# Side-chain swaps in a nanobody against an N-acetyltransferase domain-containing protein

## The starting design

The starting design is a nanobody (VHH) that sits against an N-acetyltransferase domain-containing protein, using all three CDR loops and a little of its framework.

Target sequence: MEYMIDDRELNASIFIDFVNKVWQGNYDLDKTQIALSKTINLTAYDNDKLIGCLRILSDGYYFGTITELLVLPQYQKQGVGSKLLQLAKDNTPTMLYFGSQPTVEQFYEKNGCQKSLQSYIIKKER

Starting nanobody: QVQLQESGGGLVQAGGSLRLSCAASGNTEIVYSMGWYRQAPGKEREFVAAIRRSGRTKYADSVKGRFTISRDNAKNTVYLQMNSLKPEDTAVYYCASNGDDYWGQGTQVTVSS

In silico complex, binder last:
Amino acid sequence: MEYMIDDRELNASIFIDFVNKVWQGNYDLDKTQIALSKTINLTAYDNDKLIGCLRILSDGYYFGTITELLVLPQYQKQGVGSKLLQLAKDNTPTMLYFGSQPTVEQFYEKNGCQKSLQSYIIKKER
Amino acid sequence: QVQLQESGGGLVQAGGSLRLSCAASGNTEIVYSMGWYRQAPGKEREFVAAIRRSGRTKYADSVKGRFTISRDNAKNTVYLQMNSLKPEDTAVYYCASNGDDYWGQGTQVTVSS
Repeated sequence: MEYMIDDRELNASIFIDFVNKVWQGNYDLDKTQIALSKTINLTAYDNDKLIGCLRILSDGYYFGTITELLVLPQYQKQGVGSKLLQLAKDNTPTMLYFGSQPTVEQFYEKNGCQKSLQSYIIKKER
Repeated sequence: QVQLQESGGGLVQAGGSLRLSCAASGNTEIVYSMGWYRQAPGKEREFVAAIRRSGRTKYADSVKGRFTISRDNAKNTVYLQMNSLKPEDTAVYYCASNGDDYWGQGTQVTVSS
């Protein structure tokens, strides 16, 4: 496994193809390119195959979050998510405050993340 | 969809050289990497070499120093220069894109002792 911090080879076409293997959807190419330019993009490769991605959105000083942590289904439970999370902790410019789906809270706790305050959502369609 | 077309396999004596080619066509804008895998009879398919669109390369330990992968971005084509061939390099060589997303049909490489 090879891991990249701030992967500059990751573009919108590649990311949309990848994310459709995890969360299939209709993703806008131009808006995705802008979104990727605003995040620190950590990637995992099995040889030359992109298998995982973690994206940090941070203002560099006050606040940061993990917008997503994605691992291809066939590579899950093999330590890829844990390694990406460790690299995020080692390389984040700020604290990271983020929500978790209920079914994966134990994953974050086992990886040294602390449970925090209840969160809220203001819904908006993409 | 991506289509991959291999060429250049054949029979060669140990110590000899071969050059494989693989051309990609179709939806090539999603192709960030192209490479080669090989499968010998009775063995699992194994990674050989890959090259990203940026030119960054990766090699299996068993071929480092003997094989060189290169690409022509304008032609969406990658090449595998195989030097100092050994009988254990005998296999069907498959071109692949983005790891194992798309595959060519394979080309036989046979190295006689």

Residues are numbered sequentially along each chain, without an antibody numbering scheme. Every structure here, and every gain, loss or tie, is a computed estimate rather than a measurement.

In CDR1, Y32 lies against target I14, Y45 and L50 and hydrogen-bonds to the L50 backbone, while S33 hydrogen-bonds to target D48. CDR2 faces acidic residues: R52 and S54 engage target E9, and R56 pairs with target E2. The target's N47–D48 loop also meets binder A50, K58, framework F47 and the backbone of G99. In CDR3, D100 forms a salt bridge with target K49, and D101 pairs with target K21 and K49 while lying near the like-charged D17.

Each round alters the running best and is compared with it.

## Round 1: S54T + D101Y

With S54T + D101Y, the nanobody is predicted to bind better than the starting design. In CDR2, T54 still rests on target E9 but lacks the serine's hydrogen bond. In CDR3, Y101 gives up the aspartate's salt bridges, lies against target K21, K49 and L72, and hydrogen-bonds to the L50 backbone. Elsewhere, binder Y32 and R52 gain contacts with target D48, while F47, A50 and K58 draw back from that loop.

Removing a negative charge near target D17 may help, as may laying a ring along the lysines' hydrocarbon stems, but neither swap is tested alone. Both carry forward.

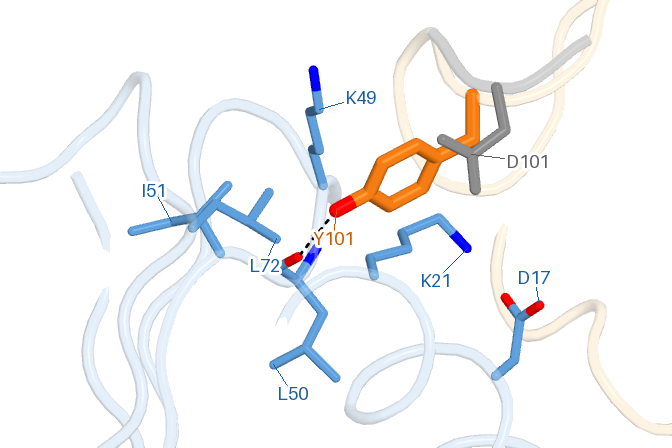
D101Y near target D17, K21, K49, L50 and L72, with the old side chain in gray, the new one in orange and target residues in blue. Only one of the repeated predictions is pictured each time, with dashes for its possible hydrogen bonds; the text follows the consensus of the predictions, so the two can differ.

## Round 2: G99L

G99L ranks far lower than the running best and cannot be placed reliably on the target. The CDR3 glycine only grazes target N47, D48 and K49. Leucine may be too bulky for that space, or may prevent a backbone shape that glycine allows.

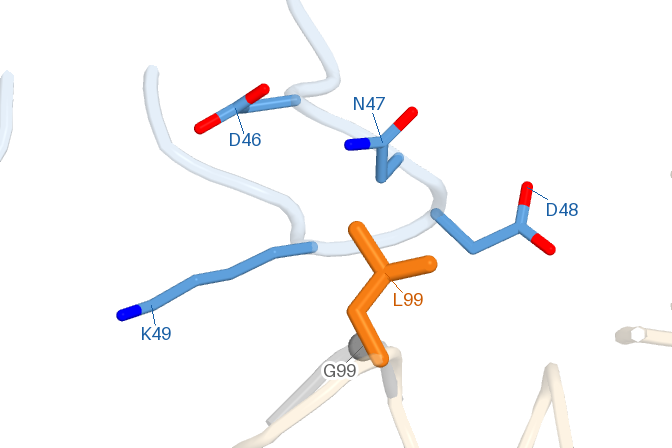
G99L, laid onto the earlier design's pose, beside target N47, D48 and K49.

## Round 3: R53K + R56K

Predicted affinity falls sharply with R53K + R56K, and no dependable bound structure emerges. In CDR2, R53 has only a glancing contact with target N11, whereas R56 forms a salt bridge with target E2. Lysine keeps the charge but lacks arginine's broad, hydrogen-bonding guanidinium group. That could matter at E2, although either swap may be responsible.

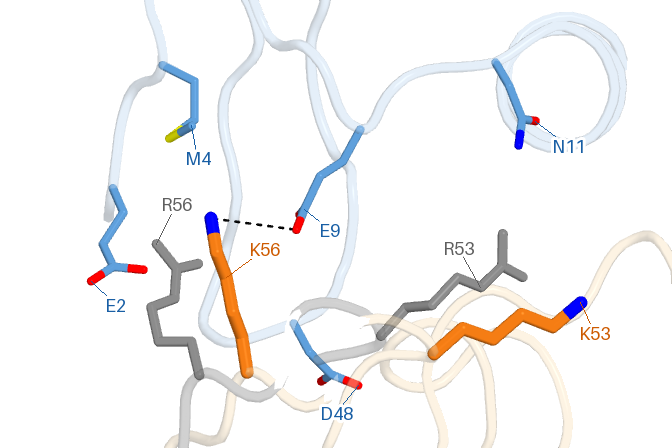
R53K + R56K with target E2, E9, N11 and D48.

## Round 4: Y32S

The Y32S variant scores far below the running best, with its position on the target unresolved. This CDR1 tyrosine lies against target I14, Y45 and D48 and hydrogen-bonds to the backbone of D48 and L50. Serine also has a hydroxyl, but is probably too short to reach that backbone or cover the nonpolar surface.

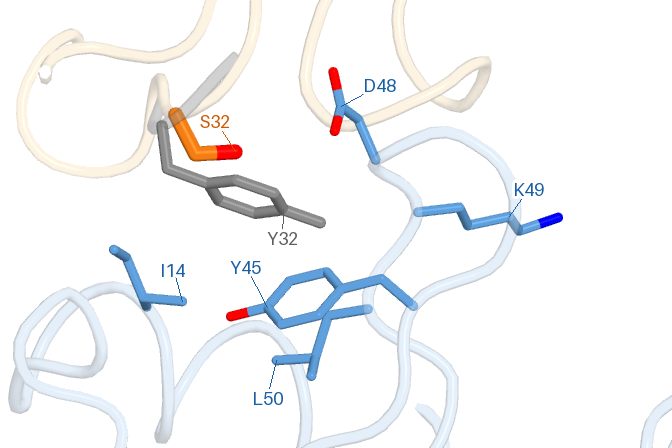
Y32S, superimposed on the earlier design's pose, with target I14, Y45, D48 and L50.

## Round 5: K58L + Y101M

K58L + Y101M is predicted to bind much worse, and its docking is uncertain. K58 in CDR2 sits at the fringe of target E2, N47 and D48, so leucine removes a positive charge from an acidic neighborhood. In CDR3, methionine takes away the ring that rests on target K21, K49 and L72, along with the hydroxyl. This round cannot separate the two effects.

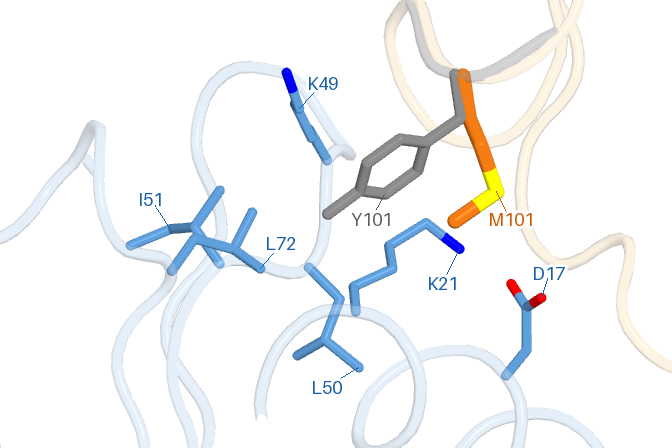
Y101M, laid onto the earlier design's pose, among target K21, K49, L50 and L72.

## Round 6: I30K + R52I

Together, I30K + R52I rank far lower and yield no trustworthy model of the complex. I30 in CDR1 rests on S13 and D17 of a target helix, where lysine introduces a long, charged chain. R52 in CDR2 forms salt bridges with target E9 and D48 and lies against Y45. Isoleucine cannot make those charge pairs, a plausible cost, though the lysine may contribute too.

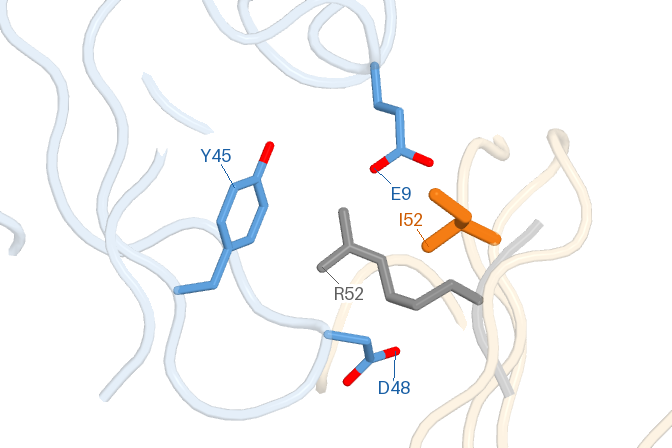
R52I with target E9, Y45 and D48.

## Round 7: Y101Q

Y101Q leaves predicted affinity about level. Glutamine keeps the contact with target K49 and hydrogen-bonds to K21, but loses the tyrosine's contact with L72 and its bond to the L50 backbone. Binder E29 now touches target S13, and binder Y102 loses a hydrogen bond to target D17.

The exchanges seem to balance, suggesting that a neutral polar side chain can serve here without a ring. The running best keeps Y101.

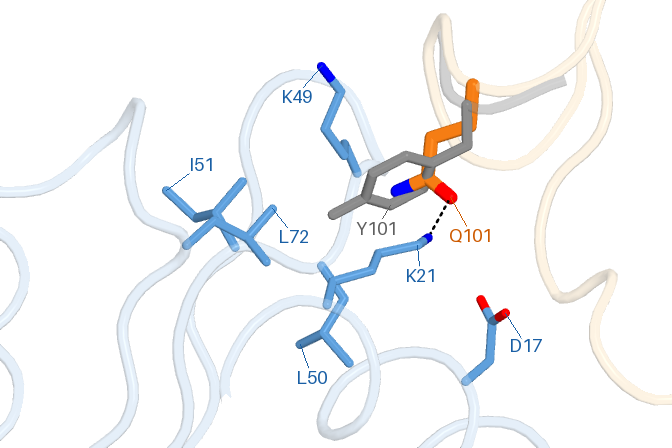
Y101Q with target D17, K21, K49, L50 and L72.

## Round 8: T54E

After T54E, the design scores far below the running best and has no clear binding position. The CDR2 threonine rests on target E9. Glutamate would bring a longer, negatively charged side chain up to that carboxylate, so repulsion is a likely cause.

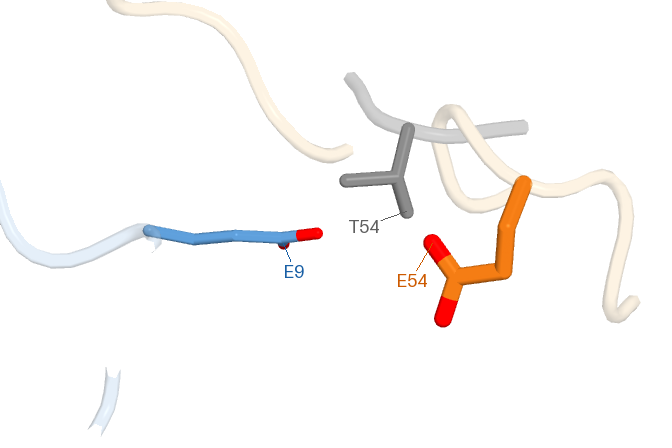
T54E beside target E9.

## Round 9: Y32V

Y32V brings a large fall in predicted affinity, and the complex cannot be modelled with confidence. Valine is nonpolar, which might suit target I14 and Y45, but it is short and its side chain cannot hydrogen-bond to the target backbone. Hydrophobic character alone does not appear to replace this tyrosine.

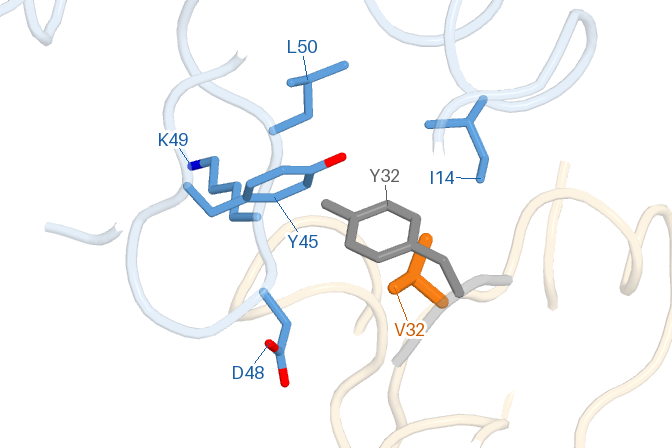
Y32V with target I14, Y45, D48 and L50.

## Round 10: R56S

R56S ranks lower than the running best, though less drastically than the earlier losses, and its placement is also unreliable. Serine has neither the length nor the charge to form the arginine's salt bridge with target E2. The result suggests that this CDR2 charge pair helps hold the nanobody in place.

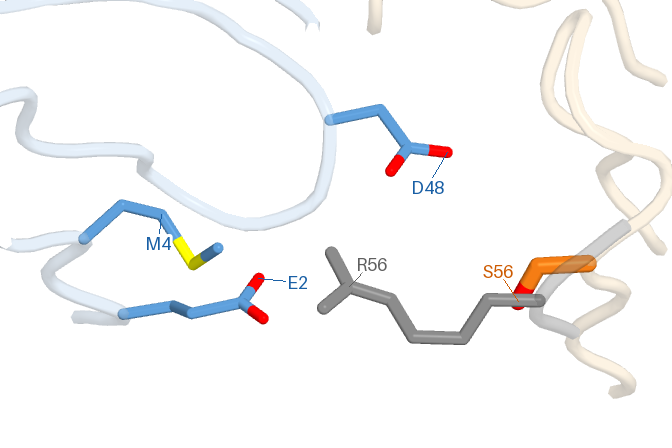
R56S with target E2, M4 and D48.

## Round 11: A50H

With A50H, the design is predicted to bind about as well as before. The CDR2 alanine hardly reaches target D48, whereas histidine lies against N47 and D48 and hydrogen-bonds to D48. Binder K58 also gains a hydrogen bond to target N47. The added contacts bring no clear benefit, perhaps because burying polar groups costs as much as it returns. A50 stays.

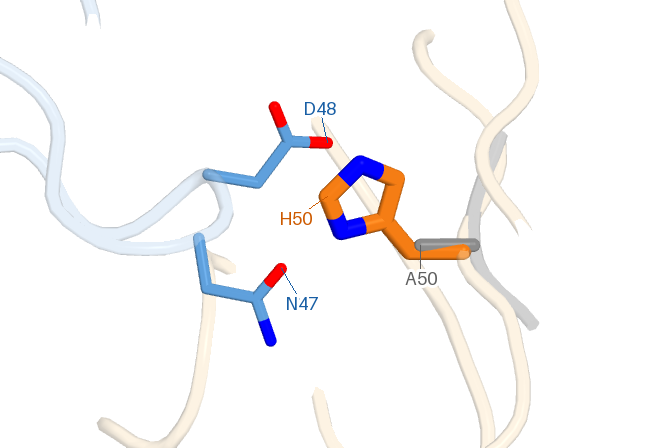
A50H beside target N47 and D48.

## Round 12: K58R

Predicted affinity rises with K58R. Where the CDR2 lysine only skirts the target, arginine lies against N47 and forms a salt bridge with D48. Its longer reach and flat, charged tip probably suit this loop.

Other contacts with target D48 rearrange. Binder A50 now rests on it, G99 makes a backbone-to-backbone hydrogen bond, S33 shifts its hydrogen bond to the D48 backbone, and Y32 lets go. R58 joins T54 and Y101 in the running best.

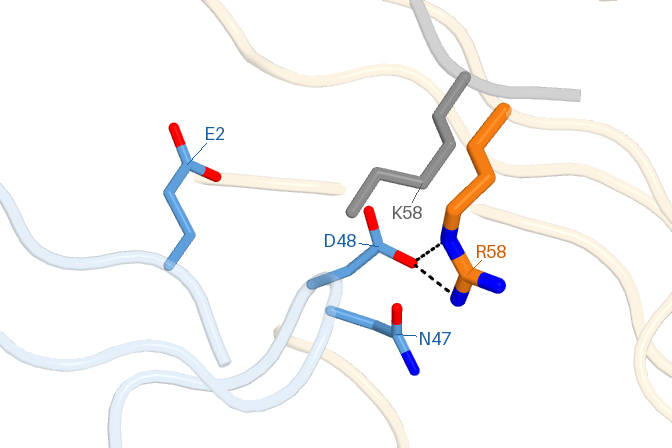
K58R with target E2, N47 and D48.

## Round 13: R58N

R58N is predicted to bind much worse, with no convincing docked arrangement. Asparagine can hydrogen-bond, but it is short and neutral and cannot keep the salt bridge with target D48. Taken with the lysine comparison, this suggests that position 58 benefits from both reach and positive charge.

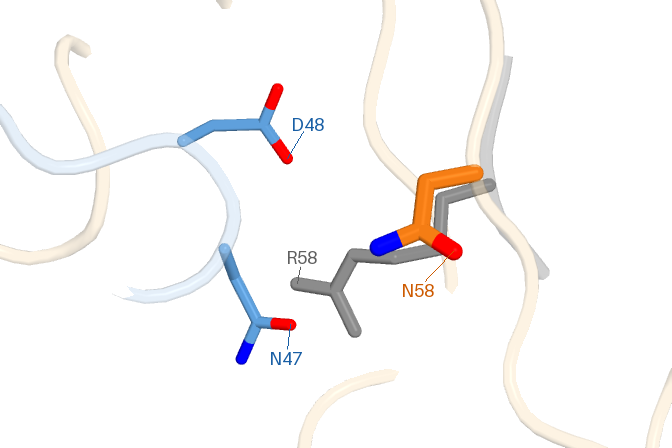
R58N beside target N47 and D48.

## Round 14: Y32L + N98K

The pair Y32L + N98K scores far below the running best, leaving the binding geometry in doubt. Leucine could cover some of target I14, Y45 and L50, but lacks the tyrosine's ring and its hydroxyl for the L50 backbone. N98 in CDR3 lightly brushes target D17, D48 and K49, so a lysine there would meet both kinds of charge. The loss fits the other swaps at position 32, but N98K may share in it.

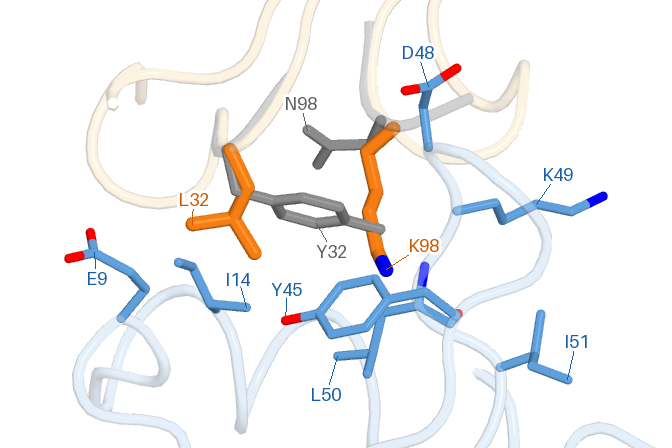
Y32L + N98K, overlaid on the earlier design's pose, with target I14, Y45, D48, K49 and L50.

## Round 15: S33V

Predicted affinity drops steeply with S33V, and the nanobody finds no well-supported position. The CDR1 serine hydrogen-bonds to the backbone of target D48. Valine removes the hydroxyl and adds a branched, nonpolar group, which may crowd this polar loop. The contacts do not show whether bulk or polarity matters more.

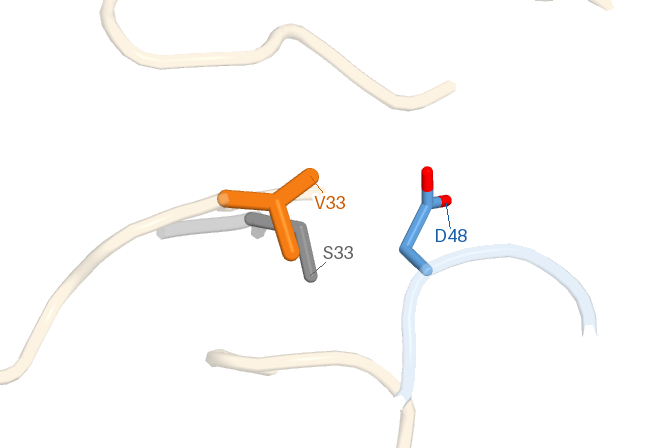
S33V beside target D48.

## Round 16: Y102W

Y102W ranks much lower, and the modelled complex is unreliable. In the running best, this CDR3 tyrosine hydrogen-bonds to D17 and K21 on the target helix. Its hydroxyl can both donate and accept, a good match for an acid and a base lying together. Tryptophan's ring nitrogen only donates, and the larger ring may also fit poorly.

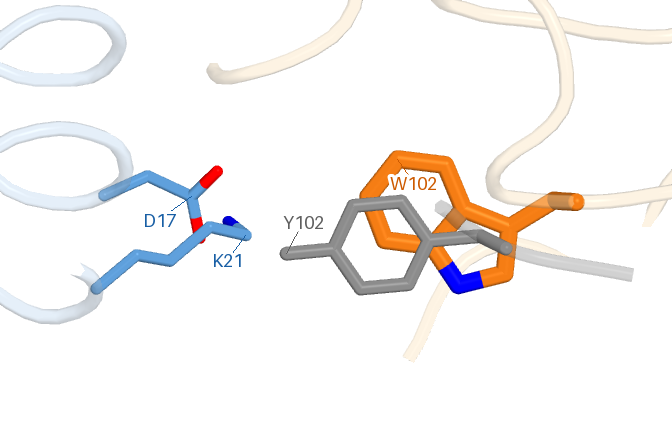
Y102W with target D17 and K21.

## Round 17: Y101M

On its own, Y101M is predicted to bind far worse and gives no credible placement. The tyrosine rests on target K21, K49 and L72 and hydrogen-bonds to the L50 backbone. Since glutamine is tolerated in round 7, losing the ring is an incomplete explanation. Tyrosine and glutamine both hydrogen-bond here, which methionine does poorly. This swap could also account for round 5, leaving the effect of K58L unknown.

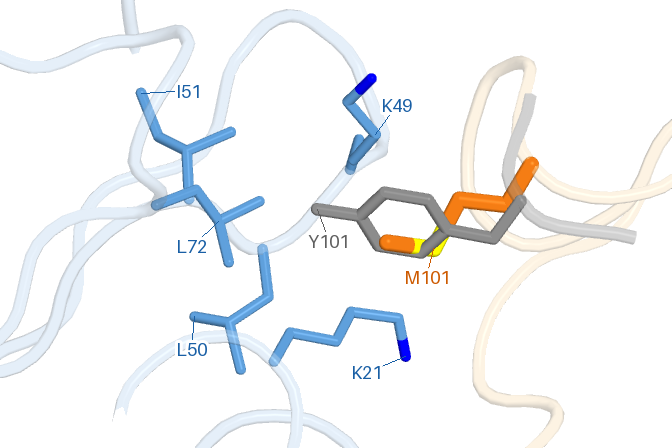
Y101M among target K21, K49, L50 and L72.

## Round 18: Y32D

Y32D scores far below the running best, with no settled position on the target. Aspartate removes the ring from target I14, Y45 and L50 and puts a negative charge near target E9 and D48. Lost packing probably matters, as with serine and valine, and repulsion may add to it.

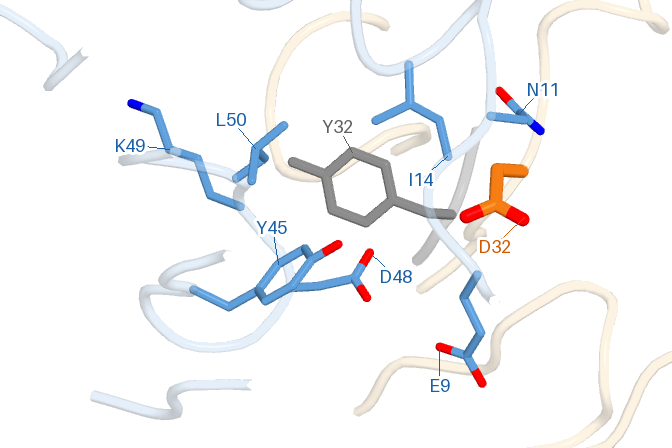
Y32D with target E9, I14, Y45, D48 and L50.

## Round 19: I30A

I30A is predicted to bind far better than the running best. Like the isoleucine, the CDR1 alanine rests on target S13 and D17, and the only change elsewhere is that binder S33 loses its hydrogen bond to the target D48 backbone. The contacts do not explain the gain. A smaller side chain may simply sit more easily against this polar stretch of helix. The swap is kept.

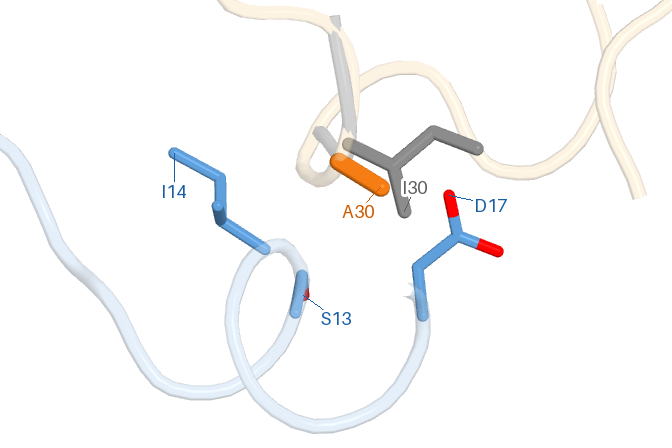
I30A beside target S13, I14 and D17.

## The resulting design

The overall best carries I30A + S54T + K58R + D101Y. It ranks far higher than the starting design, and its predicted interface is moderately confident.

Final nanobody: QVQLQESGGGLVQAGGSLRLSCAASGNTEAVYSMGWYRQAPGKEREFVAAIRRTGRTRYADSVKGRFTISRDNAKNTVYLQMNSLKPEDTAVYYCASNGDYYWGQGTQVTVSS

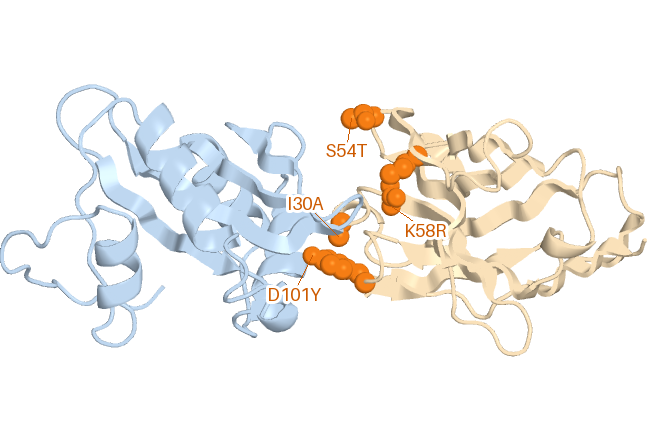
The whole final complex, with the target in pale blue, the binder in pale orange and side chains that differ from the start as orange spheres.

## What the target wants from a binder

The predictions favor tyrosine at binder position 32, covering target I14, Y45 and L50 and bonding to the L50 backbone. Serine, valine and aspartate are all strongly disfavored there.

In CDR2, they favor arginines facing the target's acids: R58 at D48 and R56 at E2. R52 also pairs with E2 in the final model and bonds to the target N47 backbone, though it is never swapped alone. Avoid short, neutral replacements at 56 and 58, and keep negative charge away from position 54, next to target E9.

In CDR3, the favored side chains can hydrogen-bond with the region around target D17, K21 and K49. That means tyrosine or glutamine rather than methionine at 101, and tyrosine rather than tryptophan at 102. D100 keeps its salt bridge with target K49 in the final model but is untested.

Finally, the predictions favor small residues at several close approaches: alanine at 30 against the target helix, and serine at 33 and glycine at 99 beside target D48. Larger nonpolar side chains rank much lower at all three. Position 50 has room for histidine, but filling it brings no predicted gain.